A minibinder against a Penicillium haloacid dehalogenase-like hydrolase

The target is a haloacid dehalogenase-like hydrolase from Penicillium, or possibly one domain of it: MSAVRSLATVSSSSSSPRTLLLTLDAFGTLFYPRPPIPEQYAAIAHDFGLSRTVTADTLKPAFKEVYRAQAARYPNYGRADVLRQRYGGPRQWWEEVIQGSFSRALISAQPQQTPDKTPSKEDASAHHNNNNNNTLDLPAGMVDVLLDRFAGDGGYALYDDVAPFFARMRQIKSAAAEAPFDRVLLGIISNSDDRVPAVLKALGVRVGDVRADQDLSSMELPGFEERRGGGAGEPIVPAHEQTLVRDLDLDFVITSYEAGEEKPSRKIFDVAKRQAQRLACSSSSAHTSTPASADGPDNWVCVHVGDDYAKDYLAAKDAGWESYLLPRNSGDQHSDARTIHSLLDLAENLIQAGPR

The starting design is an 85-residue minibinder: LFFNYSKTSPRFRDAFQRLSNAFSFLLFMNGELDEDDLDELEELVNEIYDEYKDDDDLDDDEREQLEEFYEQNKDYLDDERRRRR

Computed backbone of the complex, before any changes:
């Protein structure tokens, strides 16, 4: 059974703080594209005057093939090649995916080699030809609009339980009499580029500034986000000049691009725990008759929640964490998994659950 | 992603990850699976099965896990096809 004594609320005079570290996946757990990505691509392209022969239906297979090839060519948004100064990072990565997807969809819409059909097609070739005689010459500004759409709330929606969940967790963080933990830290672990914090903020989530410590702090990785540097060679350290800890929904965000590690590797969970430990230490009083260090006795309960069985549920267990599966799709069944059906169920399990 | 094997052999971890990644990506992109998505996932299930079915190094438990993986994922995909009528 779990060795954590979260059920039997310890007196506030306990000698060591009990820390809950709860991490969540982002895509497919907290938010999802709405409408589907190929429909969004098509709609924006049509607003820019691209041929209407390019539809969500033609873009879907094109996007799949280009994305798969891009991920194989440039793993983790090209991070390794960025560090060798041979690639521009996740913005270039996605520009190439967008350009390739539309180029492939436009080529598939051209009947250049149809020798057999009767010429009954009066295709809208005039608009198509005006826009795409030259393959990758997409309308000016279209790619940037698409990139920006998926850096904010234009392309995504939160699941319905997310806002109530964060409201409940804020109560738990602030109410000592209800919490079985002396300290609660929440974070994101996401296989993603660096847009996730901006997306969450745009969707109304209060997100802290702490990121992966494996990001090259003396050299800023190129990406979508403009970073607030602490100075040359130093990571951004949360200070009390920033948002108060109690006002945050998420204390940190670990993306695979910034960390240099991906789920299901245990290494990205190690990065998250290390950053949570640094946060706990920096919030402790230095006036220390007895500093309750976050690194002292190991009273940490690490919990991960996500919708993906392999990358979230199993990976967290392999990293030595407690884990919950939150399936967002009715057909996703794993009878061996500890499953919740809502983030609200998780919140209640954490404050009521104890070793059994 | 589909049915989990308790005590899944490390031999299958990479292959399991490939299917899981494909499933997650298709759901991320569209929110649900269409017929072409189901066909793609089934092809991947078949490829994983074919990769291991003649592997002489699998022990009896691993062979059972592989057969259960195959049957459970095929059944899942068939059920999803019926739901999309």
């Amino acid at each position: 059974m779990s060795a954590v004594r979260s059920l039997a609320t310890v007196s506030s005079s306990s000698s060591s703080p009990r820390t809950l570290l709860l991490t969540l996946d982002a895509f497919g757990t907290l938010f999802y594209p709405r409408p589907p990505i190929p429909e969004q691509y098509a709609a924006i392209a049509h607003d820019f005057g691209l041929s209407r022969t390019v539809t969500a239906d033609t873009l879907k297979p094109a996007f799949k093939e280009v994305y798969r090839a891009q991920a194989a060519r440039y793993p983790n948004y090209g991070r390794a090649d960025v560090l060798r100064q041979r690639y521009g990072g996740p913005r270039q990565w996605w520009e190439e995916v967008i350009q390739g997807s539309f180029s492939r969809a436009l080529i598939s819409a051209q009947p250049q080699q149809t020798p057999d059909k009767t010429p009954s097609k009066e295709d809208a070739s005039a608009h198509h030809n005006n826009n795409n005689n030259n393959t990758l010459d997409l309308p000016a500004g279209m790619v940037d609009v698409l990139l920006d759409r998926f850096a904010g709330d234009g392309g995504y929606a939160l699941y319905d339980d997310v806002a109530p969940f964060f409201a409940r967790m804020r109560q738990i963080k602030s109410a000592a009499a209800e919490a079985p933990f002396d300290r609660v830290l929440l974070g994101i672990i996401s296989n993603s580029d660096d847009r996730v914090p901006a997306v969450l903020k745009a969707l109304g989530v209060r997100v802290g500034d702490v990121r992966a410590d494996q990001d090259l702090s003396s050299m800023e990785l190129p990406g979508f986000e403009e970073r607030r540097g602490g100075g040359a060679g130093e990571p951004i350290v949360p200070a009390h000049e920033q948002t108060l800890v109690r006002d945050l929904d998420l204390d940190f965000v670990i993306t695979s691009y910034e960390a240099g590690e991906e789920k299901p590797s245990r290494k990205i969970f190690d990065v998250a725990k290390r950053q949570a430990q640094r946060l706990a230490c920096s919030s402790s009083s230095a006036h220390t008759s007895t500093p309750a260090s976050a690194d002292g006795p190991d009273n940490w309960v690490c919990v991960h929640v996500g919708d993906d069985y392999a990358k979230d549920y199993l990976a967290a267990k392999d990293a030595g964490w407690e884990s919950y599966l939150l399936p967002r799709n009715s057909g996703d069944q794993h009878s061996d998994a500890r499953t919740i059906h809502s983030l609200l169920d998780l919140a209640e399990n954490l404050i009521q659950a104890g070793p059994r | 992603l589909f049915f989990n094997y308790s005590k899944t052999s490390p031999r299958f971890r990479d292959a399991f990850q490939r299917l899981s990644n494909a499933f997650s990506f298709l759901l991320f992109m569209n929110g649900e699976l269409d017929e072409d998505d189901l066909d793609e996932l089934e092809e991947l299930v078949n490829e994983i099965y074919d990769e291991y079915k003649d592997d002489d190094d699998l022990d009896d438990d691993e062979r059972e896990q592989l057969e259960e993986f195959y049957e459970q994922n095929k059944d899942y995909l068939d059920d999803e096809r019926r739901r999309r009528r």

The site has a hydrophobic patch, formed by target F27, I37, P38, F63 and Y67, with the basic side chains of target K60, K64 and R68 alongside. It extends into a more polar region around target P264, D308 and K311 and the loop from N329 to H334. The starting binder lays its first helix across this surface, placing F25, F28 and M29 on the hydrophobic patch and N21 and S24 on the polar region. Binder D34, D37 and E40 form salt bridges with the basic side chains, and the binder's N-terminal loop reaches target H334.

Every structure and binding effect here comes from computation, and none from measurement. Each round edits the binder that is the running best at that point and is judged against it.

Round 1. The edits S20->A and F28->I go into helix 1 together, and the design is predicted to bind worse. In the starting design, binder S20 only grazes target D308 and A310, while binder F28 rests against target F27 and I37. The edited binder cannot be placed on the target with confidence, so there are no new contacts to interpret, and neither edit can be singled out as the cause. The starting design remains the running best.

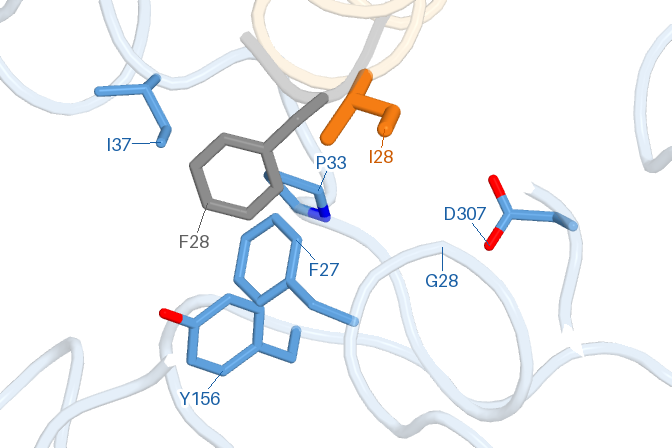
The F28->I edit near target F27, I37 and Y156, with the old side chain in gray, the new one in orange and target residues in blue. Only one of the repeated predictions is pictured each time, with dashes for its possible hydrogen bonds; the discussion ignores those that don't recur across predictions.

Round 2. With L26->F, also in helix 1, predicted affinity rises sharply. Both leucine and phenylalanine lie against target K64, and elsewhere binder S24 gains a hydrogen bond to target K311. A lysine has a long hydrocarbon stem beneath its charge, and a flat ring may cover that stem better than leucine does, although so modest a change in contacts hardly accounts for the size of the gain. F26 is carried forward.

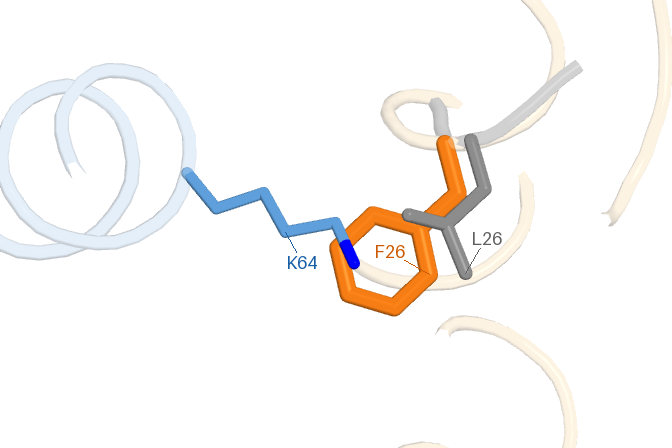
The L26->F edit beside target K64.

Round 3. The helix 1 edit N21->E is predicted to be damaging. The asparagine hydrogen-bonds to target K311, whereas the glutamate merely leans on that lysine, without the salt bridge its charge might suggest. The binder also shifts on the target, rearranging its N-terminal loop: F3 gains target Y309, Y5 moves from target P264 to L314, and F2 and N4 lose target H334 and L314, respectively. The longer, charged side chain may not fit the original pose. N21 stays.

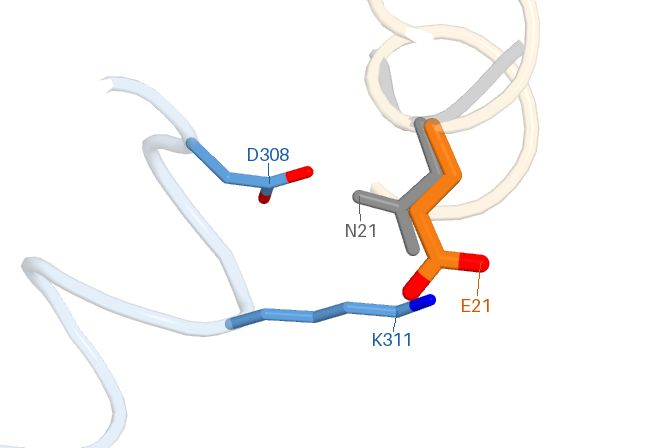
The N21->E edit with target D308 and K311, the old binder superimposed on the new pose.

Round 4. F25->W enlarges an aromatic residue in helix 1, and predicted binding is reduced. Phenylalanine sits against target F63, K64 and Y67. Tryptophan keeps target F63 and Y67 and reaches W94, but gives up K64. The surroundings are largely aromatic and should suit either ring, so the likelier difficulty is the size or shape of the indole. The edit is dropped.

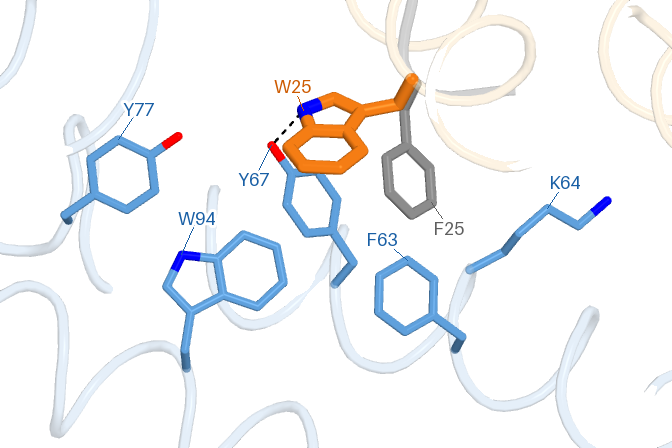
The F25->W edit among target F63, K64, Y67, Y77 and W94.

Round 5. After F3->T in the N-terminal loop, predicted affinity falls steeply. The phenylalanine presses against target A310, while the small, polar threonine only skims target Y309, L314 and H334. Its neighbours let go as well: binder N4 loses target L314, Y5 loses target P264, and S6 loses target D318. This suggests that the ring anchors the whole loop. The running best keeps F3.

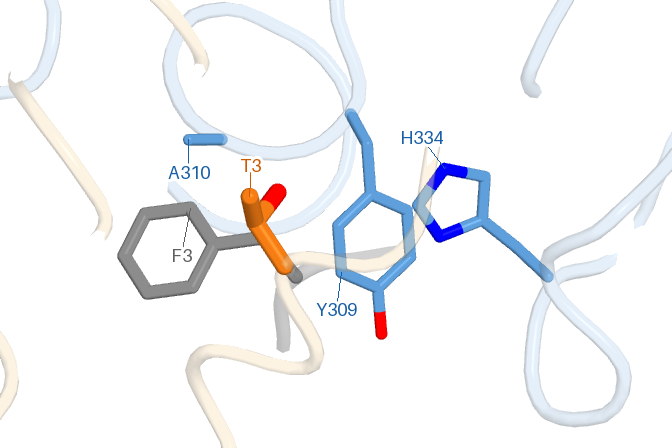
The F3->T edit with target Y309, A310 and H334, the old binder overlaid on the new pose.

Round 6. Y5->I, in the same loop, gives a design that is predicted to bind worse. Either side chain contacts target P264. Farther away, binder R83 gains a contact with target G331 and binder N30 loses one with target K60. Aromatic rings often stack well on proline, and a branched isoleucine may be a poorer partner, though the contacts alone do not settle it. Y5 is retained.

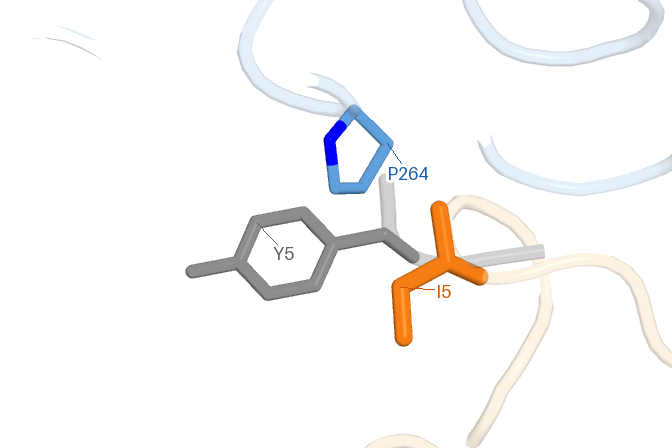
The Y5->I edit next to target P264.

Round 7. R18->L in helix 1 is predicted to be advantageous. Neither arginine nor leucine holds a steady contact with the target here, and the only gain is distant, between binder R83 and target G331, so the contacts offer little explanation. Removing a positive charge from a helix that binds near several basic target residues could help. L18 joins F26 in the running best.

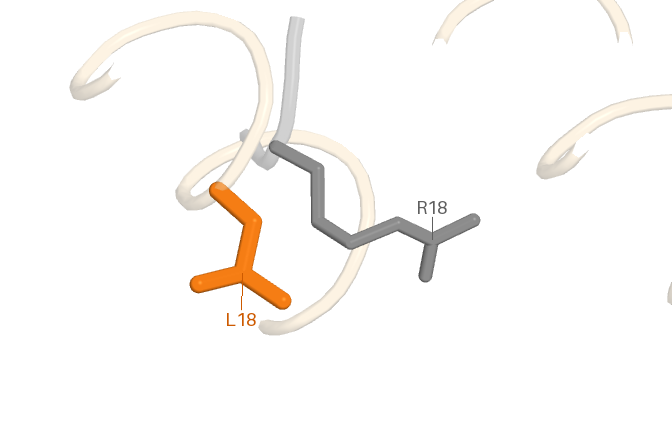
The R18->L edit, with no target residue near enough to be drawn.

Round 8. F28->Q and M29->L are made together in helix 1, and the modelled interface improves. Binder F28 contacts target F27, I37 and Y156 in the running best, and glutamine keeps only F27. At position 29, leucine preserves methionine's backbone-to-backbone hydrogen bond with target I37 and its packing against target P38, K60 and F63, while trading target K64 for packing against I37. Elsewhere, binder L18 now meets target A71 and A72, and binder F3 reaches target P264. Binder N4 and F25 lose target L314 and K64, respectively, and binder N21 loses its hydrogen bond to target K311. Leucine may take over the part of target I37 that the ring vacates, but the effects of the two edits cannot be separated. Both are carried forward.

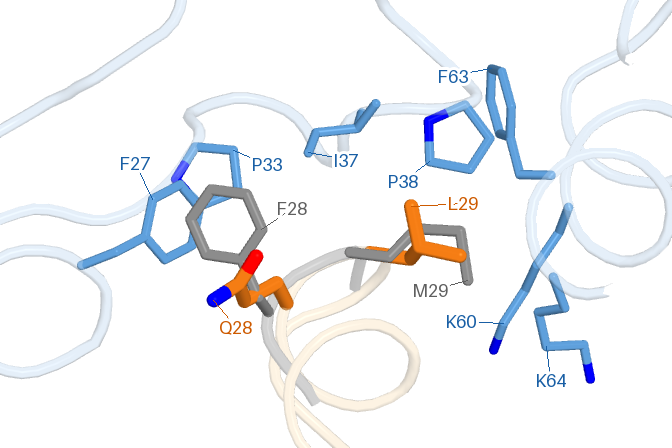
The F28->Q and M29->L edits with target F27, I37, P38, K60, F63 and K64.

Round 9. E40->D shortens an acidic side chain in helix 2, and predicted binding is essentially unchanged. Glutamate both lies along target K64 and forms a salt bridge with it, while aspartate keeps just the salt bridge. Binder E47 gains a salt bridge to target R68, binder A22 loses contact with that arginine, and binder E80 loses its hydrogen bond to target Q333. Charge may matter more than reach here, or the gains and losses may cancel. The running best keeps E40.

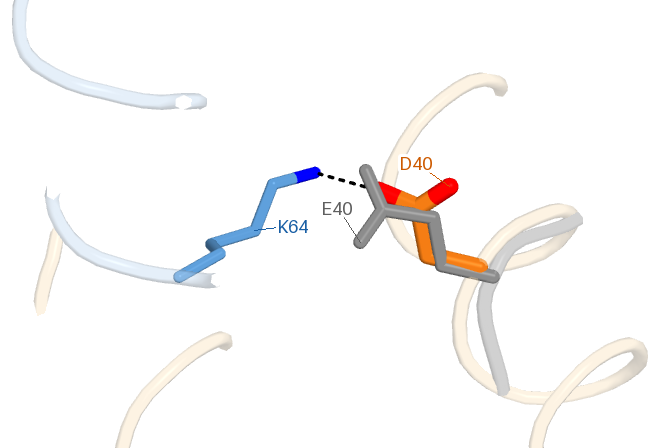
The E40->D edit beside target K64.

Round 10. With F23->K in helix 1, the modelled interface deteriorates. Phenylalanine makes only glancing contact with target D308, whereas lysine forms salt bridges with target D308 and D332. Hydrogen bonds also appear from binder N21 to target K311 and from binder Y76 to target D332. Against this, binder F2 comes off target H334, and binder L18 comes off target A71 and A72. Charged groups pay a price for shedding water, so the new pairs may be worth less than the lost packing. The edit is not kept.

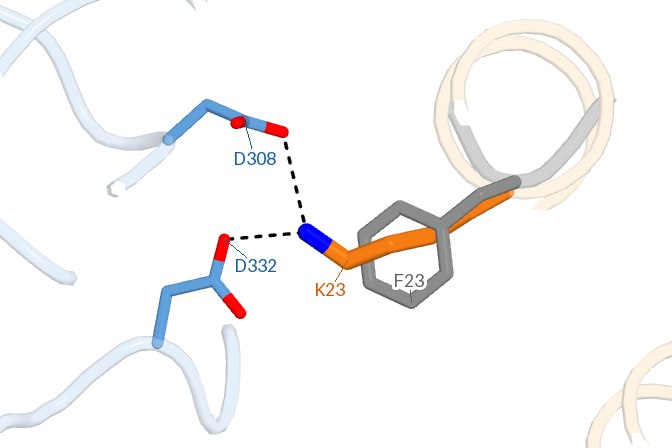
The F23->K edit with target D308 and D332.

Round 11. N21->S puts a smaller polar residue into helix 1, and the design is predicted to bind far worse. In the running best, N21 only brushes target Y67, N191, E262 and K311. Serine makes a hydrogen bond to target K311, but neighbouring binder S20 loses both its backbone and side-chain hydrogen bonds to that lysine. Binder A22 also loses target R68, while binder L29 gains target K64. The serine may draw K311 out of a better arrangement with S20. N21 stays.

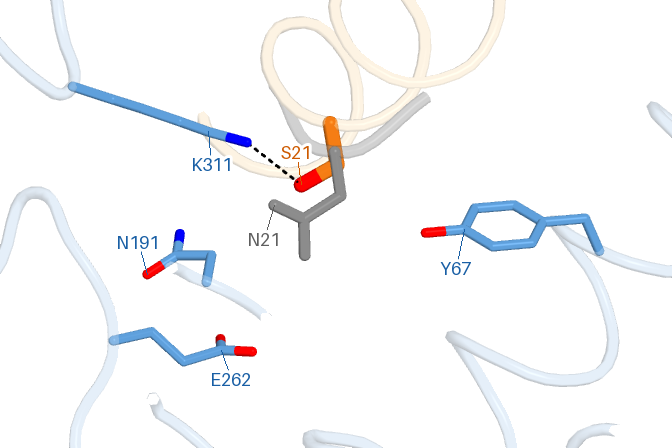
The N21->S edit among target Y67, N191, E262 and K311.

Round 12. The helix 1 edit L29->Y is predicted to be severely damaging. Tyrosine touches the same target residues as leucine, I37, P38, K60 and F63, but the backbone hydrogen bond with I37 is gone. Methionine and leucine both allow that bond, so the bulky ring probably holds the main chains apart. The changes spread: binder F3, Q17 and L18 lose target P264, K263 and A71, respectively, although binder N4, N21 and F25 recover the contacts they lost in round 8. L29 is retained.

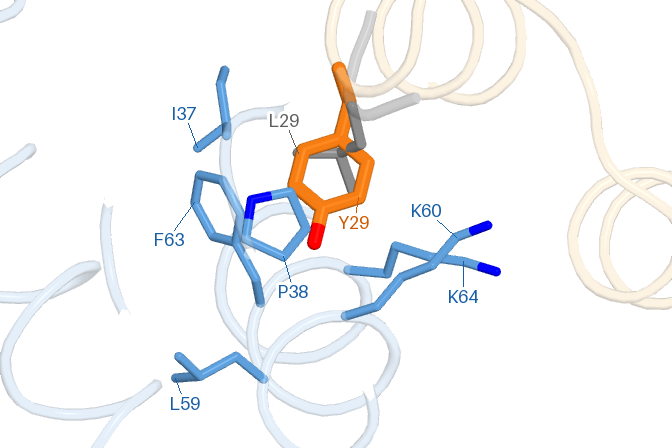
The L29->Y edit surrounded by target I37, P38, L59, K60, F63 and K64.

Round 13. L1->M at the N-terminus and D79->R in helix 3 are together predicted to be tolerated, with no clear gain or loss. Binder L1 lightly touches target Y309, A310 and H334, and methionine stays just as lightly on Y309 and A310. Binder D79 is at the edge of contact with target Q333, and arginine finds no steady partner. Both positions appear peripheral, and neither edit is carried forward.

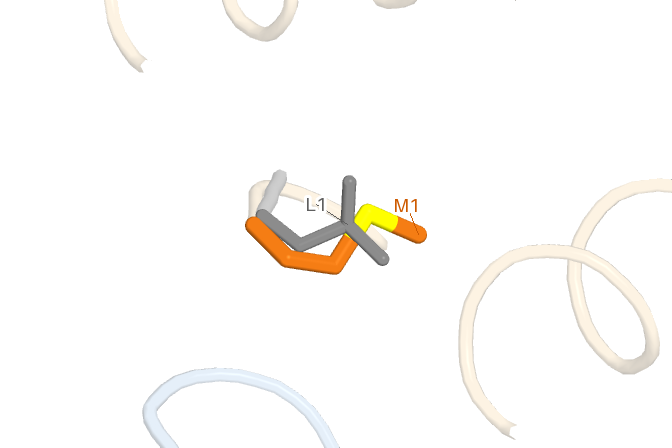
The L1->M edit, with no target residue close enough to appear.

Round 14. L1->M on its own leaves predicted binding about the same. Methionine again grazes target Y309 and A310 and lacks leucine's faint contact with target H334. Binder S24 loses its hydrogen bond to target D308 and binder L29 loses target K60, at no evident cost. Together with round 13, this suggests that neither L1->M nor D79->R has much effect. The running best stands.

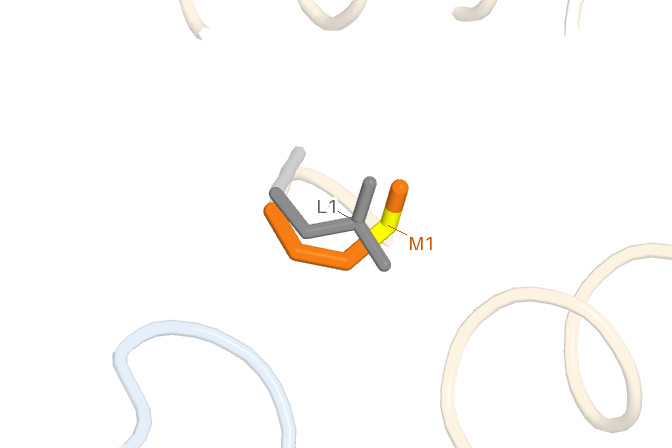
The L1->M edit alone, with no target residue within drawing range.

Round 15. With N21->D, which swaps an amide for an acid of nearly the same shape, predicted affinity falls. In place of asparagine's light contacts, aspartate forms a salt bridge with target K311, but it also sits close to the negative charge of target E262. Binder S20 loses a hydrogen bond to target K311, and binder A22 loses target R68. Repulsion may contribute, yet neutral serine is also unfavourable here. The more general inference is that glutamate, serine and aspartate each disturb how this part of the helix engages target K311. The edit is dropped.

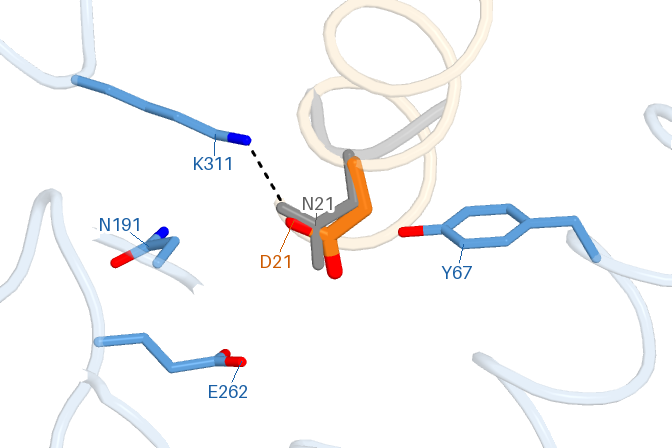
The N21->D edit with target Y67, N191, E262 and K311.

The best design overall is the one from round 8, carrying R18->L, L26->F, F28->Q and M29->L. It is predicted to bind far better than the starting design, and its interface is modelled with confidence.

Its sequence is: LFFNYSKTSPRFRDAFQLLSNAFSFFLQLNGELDEDDLDELEELVNEIYDEYKDDDDLDDDEREQLEEFYEQNKDYLDDERRRRR

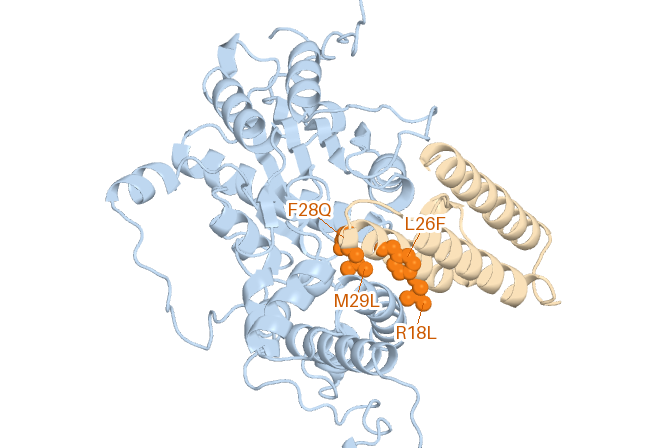
The final complex, with the target in pale blue, the binder in pale orange and the side chains that differ from the start as orange spheres.

The predictions favor a binder whose first helix presents closely fitted hydrophobic side chains. Phenylalanine suits position 25, against target F63, Y67 and W94, and position 26, along target K64 and R68, where it brings the largest predicted gain. Position 29 calls for an aliphatic residue such as leucine that preserves the backbone hydrogen bond to target I37, and alongside that leucine, glutamine serves at 28. Leucine is preferred to arginine at 18, which ends up against target A71 and A72. In the N-terminal loop, the predictions favor aromatic rings at 5 and especially at 3, around target P264 and A310.

On the polar side, the favored arrangement keeps asparagine at binder position 21, with binder S20 and S24 hydrogen-bonded to target K311, and S24 also to target D308. Acidic residues at binder 34, 37 and 40 pair with target K60 and K64, and either acid serves at 40, though the need for these charges is untested. Positions 1 and 79 appear to allow some freedom. The predictions argue against tryptophan at 25, tyrosine at 29, lysine at 23, loss of the loop aromatics, and serine or an acid at 21. More generally, they disfavor gaining a salt bridge or hydrogen bond at the expense of the packing and hydrogen bonds already in place.